Nanobody mutants against a metal-dependent phosphohydrolase

Target, a metal-dependent phosphohydrolase from Actinomycetes: MDNPLGLPGSPAATALLAELEARWSEPHRRYHTRAHLHAVLTAIDTLAAHADDLLAVRLAAWFHDAVYEGRPGLDEERSAQLAHTRLTACGYPRAAEVARLVRVTATHIPGDRDAAVLCDADLSILGAPPAAYDRYSHAIRQEYHHVPTDLFKTGRAEVLTRLLAKGPLFHTPTAQSLWTEQATKNLARELAFLGI

Starting nanobody, numbered sequentially: QVQLVESGGGMVQPGGSLRLSCAASGFTISEYIMSWVRRAPGKGPEWVSDISGSGGTTYYADSVKGRFTISRDNAKNTLYLQMNSLKPEDTALYYCVKYEFAVLGPDHSWGQGTQVTVSS

All structures and effects on binding described here came from calculation, not experiment.

1. V103W with D107F was predicted to destabilize the complex severely relative to the starting design, which remained the baseline. In the binder's CDR3 loop, Val103 had rested against target Leu126 and Leu163, its backbone hydrogen-bonded to Tyr136 and Arg156. The mutant could not be placed reliably. Tryptophan may have been too large for this site, although the two mutations were not separated.

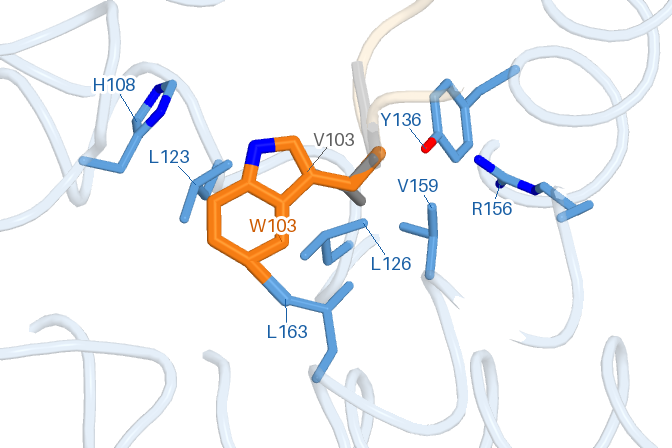
V103W near target Leu126, Tyr136, Arg156 and Leu163, with the old side chain gray, the new one orange and target residues blue. Each close-up shows one of several predicted models, with close polar atoms joined by dashes; some don't hold up in repeat predictions, and the text doesn't count them.

2. L104I with D107S was also predicted to be strongly destabilizing, and was dropped. Binder Leu104 had fitted among target His108, Asp122, Leu123 and Tyr136, while binder Asp107 lay near the like charge of target Glu76. Isoleucine branches closer to the backbone than leucine, but without a dependable model of the complex the cause remained unclear.

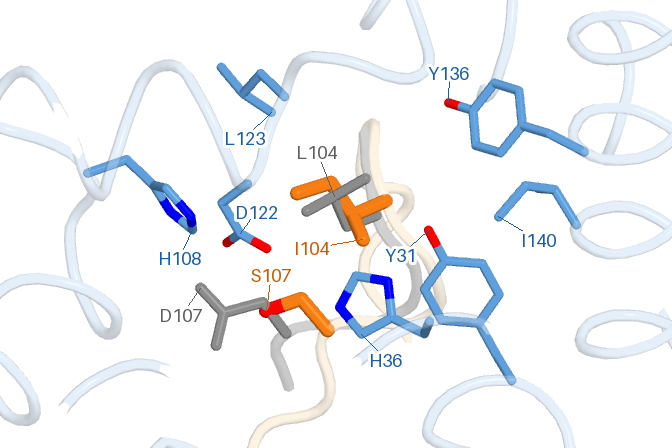
L104I and D107S, with target His108, Asp122, Leu123 and Tyr136.

3. Combining D107G with H108I was predicted to destabilize the complex, so the baseline stood. Glycine removed the charge near target Glu76. Binder residue 108 shifted its backbone hydrogen bond from target Pro72 to Gly70, and its side chain met His146 instead of Pro72. This rearrangement may have outweighed any relief of repulsion.

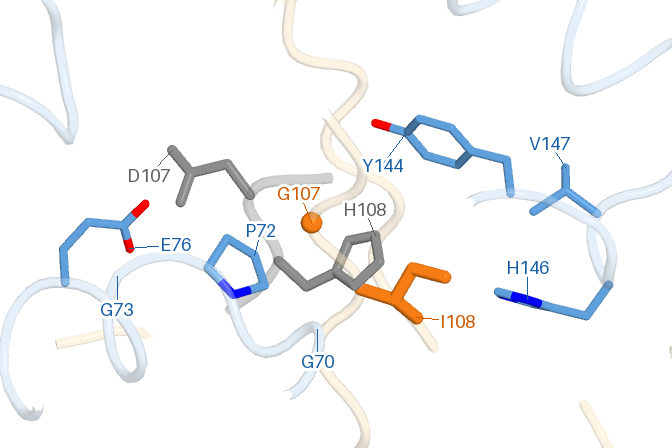
H108I and D107G, with target Gly70, Pro72, Glu76 and His146.

4. D50N, Y59H and A102H left predicted stability about the same and were not kept. In CDR2, Asn50 and His59 both contacted target Pro148 and Leu151, while binder His102 preserved the backbone bond to target Tyr144. Hydrogen bonds from binder Tyr95 to target Arg71 and from binder Tyr99 to target His146 disappeared, perhaps offsetting the added packing.

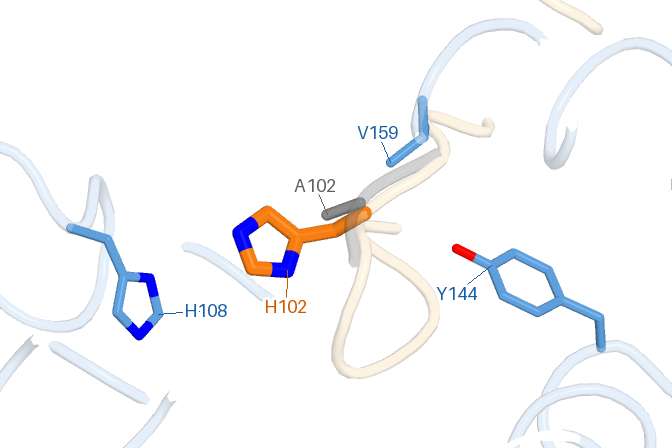
A102H, with target His108, Tyr144 and Val159.

5. I29F with Y59F was predicted to stabilize the complex and became the baseline. Binder Tyr59 had lain against target Pro148; phenylalanine also reached Leu151, plausibly suiting this nonpolar patch. Residue 29, in CDR1, made no lasting target contact before or after, though an indirect contribution could not be excluded.

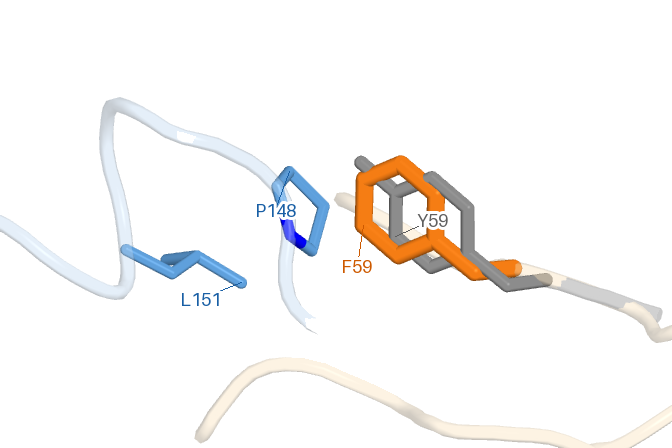
Y59F beside target Pro148 and Leu151.

6. Adding E100V and V103P brought further predicted stabilization, and both were carried forward. Binder Pro103 retained the backbone bonds to target Tyr136 and Arg156 and the contact with Leu163, exchanging Leu126 for Leu123 and Val159. Its ring may have stiffened the loop while fitting this hydrophobic site. Binder residue 100 only grazed target Tyr144 in either form, and its share of the gain was unresolved.

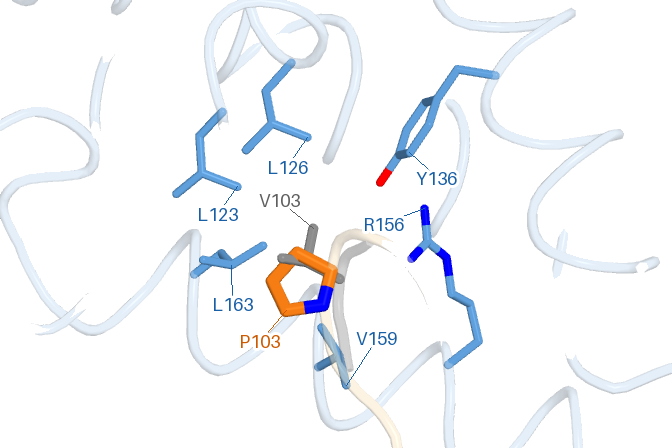
V103P among target Leu123, Tyr136, Arg156, Val159 and Leu163.

7. A large destabilization was predicted for Y99K with P106K, and neither was retained. Binder Tyr99 had contacted target Tyr144, His146 and Val147, hydrogen-bonding to His146, while binder Pro106 sat against target Pro72, Glu143 and Tyr144. No reliable binding arrangement emerged. Flexible, charged lysines probably replaced the two rings poorly.

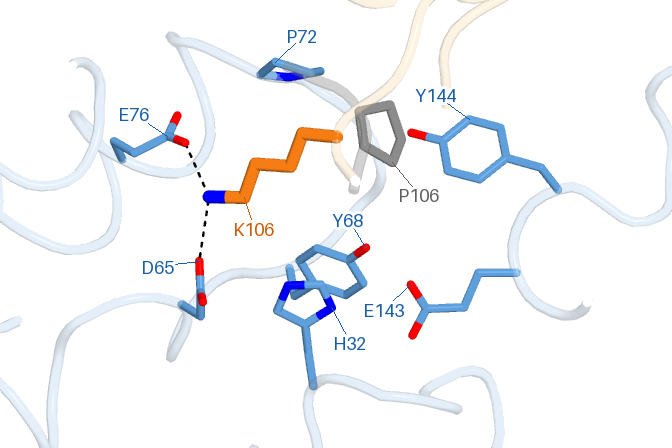
P106K, with target Pro72, Glu76, Glu143 and Tyr144.

8. Y99R with L104V was predicted to destabilize the complex greatly and was rejected. The mutant's position on the target was uncertain. Arginine removed the aromatic ring beside target His146, and valine may have been too short for leucine's pocket, which in this baseline also included target Tyr31.

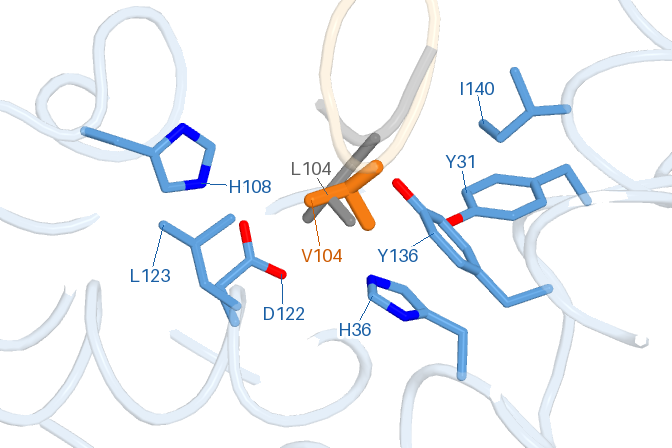
L104V, with target Tyr31, His108, Asp122, Leu123 and Tyr136.

9. The mutant carrying Y99I and P106I was predicted to form a far less stable complex and was discarded. Binder Ile99 only brushed target His146, and binder Ile106 kept target Glu143 but lost Pro72 and Tyr144. Framework contacts with target Gly70 and Arg71 also vanished, suggesting that the disturbance spread beyond CDR3.

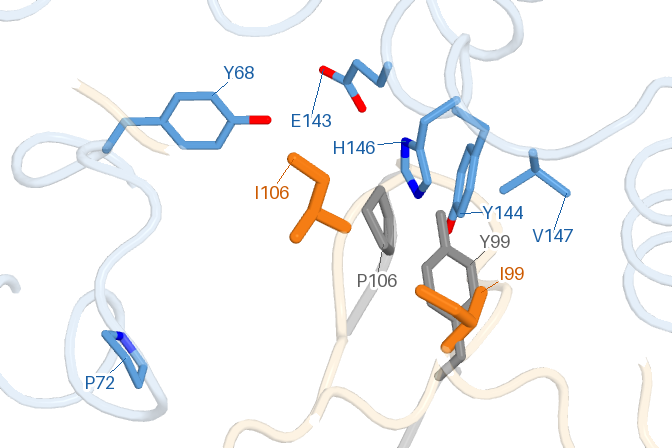
P106I and Y99I, with target Pro72, Glu143, Tyr144 and His146.

10. Y99F with G105R was roughly neutral for predicted stability, leaving the baseline in place. Binder Phe99 preserved tyrosine's packing without the hydrogen bond, suggesting that the ring mattered more than the hydroxyl. Binder Arg105 formed salt bridges with target Asp65 and Glu76, but the backbone bonds from binder residues 105 and 104 to target Tyr144 and His32, respectively, were lost. Gains and losses may have cancelled.

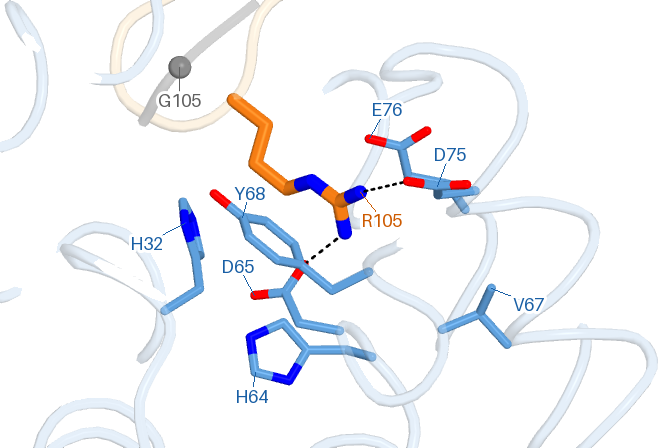
G105R near target His32, Asp65 and Glu76.

11. Together, F59Y, A102L and D107G were predicted to stabilize the complex, giving a new baseline. The restored binder Tyr59 touched target Pro148 and Leu151, so reaching Leu151 did not require phenylalanine. Binder Leu102 kept the backbone bond to target Tyr144, and binder His108 gained a hydrogen bond to target His146. Removing the charge near target Glu76 plausibly helped, but D107G had also appeared in unfavorable mutant 3 and could not be credited alone.

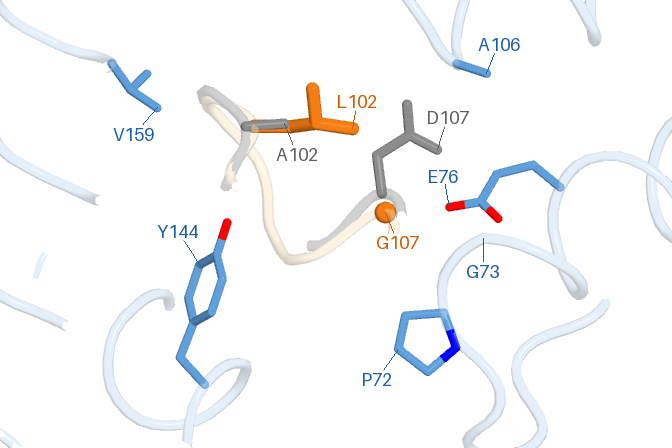
A102L and D107G, with target Pro72, Gly73, Glu76 and Tyr144.

12. F101L with G105W was predicted to be severely destabilizing and was set aside. Binder Phe101 had nestled against target Tyr144, Val147, Phe152 and Gly155, and binder Gly105 had bonded to Tyr144 through its backbone. The mutant gave no trustworthy bound structure. Lost aromatic packing, crowding by tryptophan, or both could have been responsible.

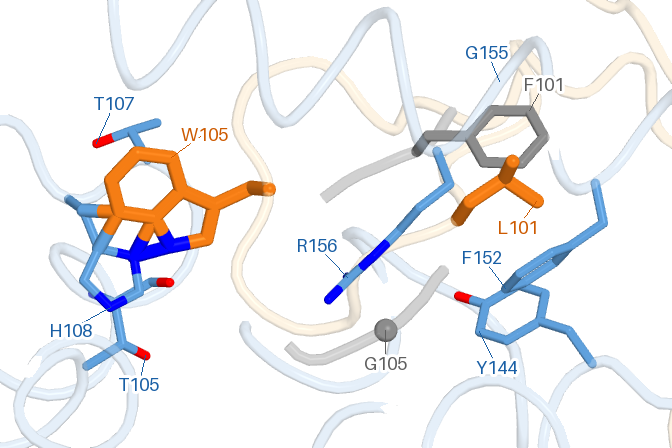
F101L and G105W, with target His108, Tyr144, Phe152 and Gly155.

13. Predicted stability fell sharply with Y59I and P106D, so the baseline was unchanged. No binding mode could be assigned with confidence. Isoleucine removed the ring lying on target Pro148 and Leu151, while aspartate may have sacrificed proline's packing and been repelled by target Glu143.

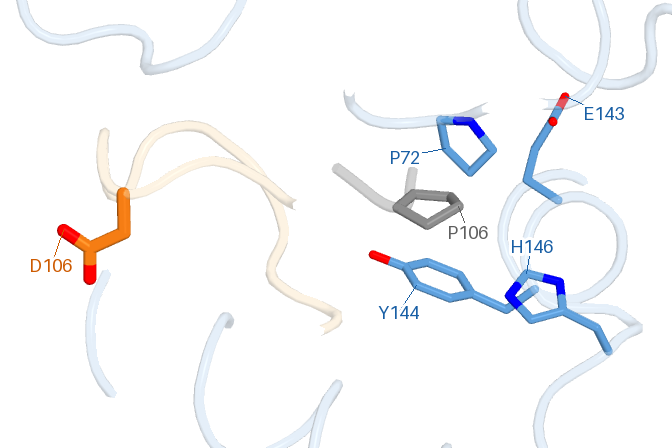
P106D overlaid on the baseline's pose, with target Pro72, Glu143, Tyr144 and His146.

14. Y99E, L102G and L104V were predicted to destabilize the complex heavily, and none was kept. In the baseline, binder Tyr99 touched target Val147 and binder Leu104 occupied the pocket around target Leu123. The mutant lacked a convincing placement. A charge beside Val147, a looser backbone and an underfilled pocket were all possible causes.

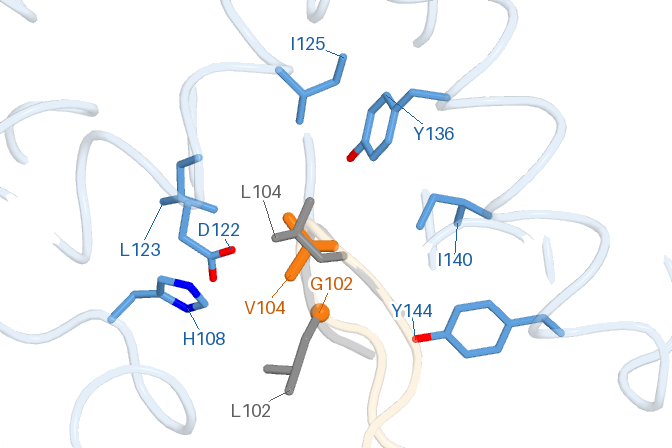
L104V and L102G, with target Asp122, Leu123, Tyr136 and Tyr144.

15. Y99M, L104I and G105R were predicted to destabilize the complex and were not adopted. Binder Met99 still touched target Val147, and binder Ile104 retained all of leucine's contacts. Binder Arg105 traded the backbone bond to target Tyr144 for salt bridges with Asp65 and Asp122 and hydrogen bonds to target Thr105 and His108. These contacts did not readily explain the decline.

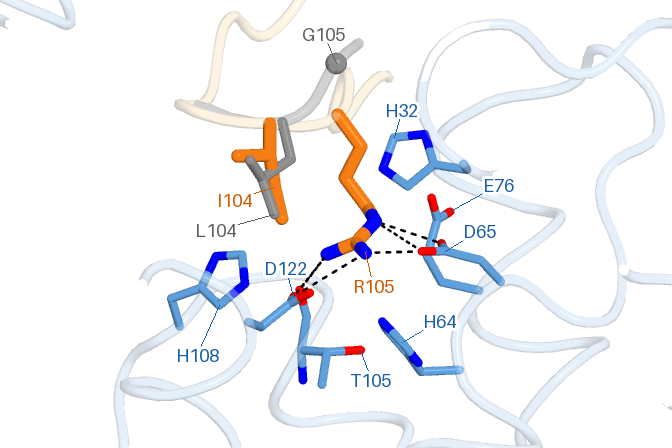
L104I and G105R, with target Asp65, Thr105, His108 and Asp122.

16. For Y99I, L102G and P106L, the prediction was a large destabilization, and the baseline held. Binder Ile99 scarcely reached target Val147, and binder Leu106 met target Glu76 instead of proline's partners. Binder Gly102 kept its backbone bond, but neighboring Pro103 lost target Val159 and Leu163, suggesting that the loop had shifted.

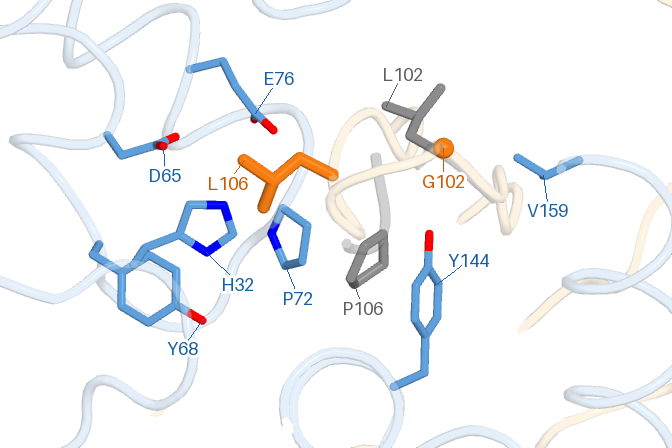
P106L and L102G, with target Pro72, Glu76, Tyr144 and Val159.

The best design overall was mutant 11, predicted to form a far more stable complex than the starting nanobody. It carried I29F, E100V, A102L, V103P and D107G, with position 59 back at tyrosine.

Final sequence: QVQLVESGGGMVQPGGSLRLSCAASGFTFSEYIMSWVRRAPGKGPEWVSDISGSGGTTYYADSVKGRFTISRDNAKNTLYLQMNSLKPEDTALYYCVKYVFLPLGPGHSWGQGTQVTVSS

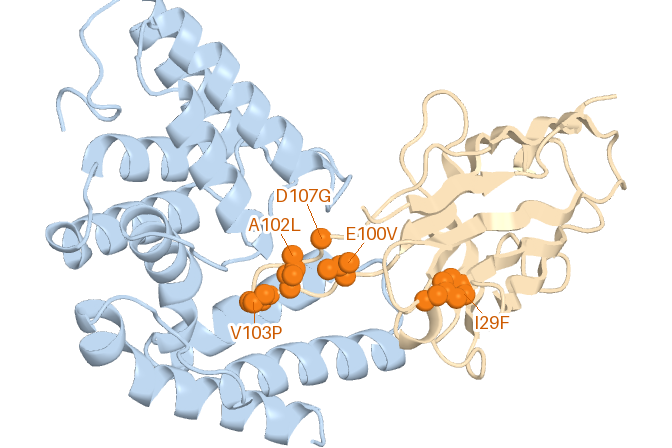
The final complex, with the target pale blue, the binder pale orange and side chains that differ from the start as orange spheres.

The predictions favored an interface carried by CDR3: an aromatic ring at 99 beside target Val147, Phe101 against target Tyr144 and Phe152, compact nonpolar Pro103 near target Leu163, Leu104 among target Leu123 and Tyr136, and Pro106 against target Pro72 and Tyr144. Backbone hydrogen bonds tied this loop to target His32, Tyr136, Tyr144 and Arg156, with binder position 102 accepting several side chains. The favored design also had glycines at 105 and 107, its own His108 and Trp110 bonded to target Pro72, and an aromatic residue at 59 on target Pro148.

The predictions disfavored combinations with charged or aliphatic residues at binder position 99, leucine at 101, tryptophan at 103 or 105, valine or isoleucine at 104, or replacements for Pro106. Mutants with new salt bridges from Arg105 showed no net gain. Because every mutant carried several mutations, these preferences for individual positions remained inferences.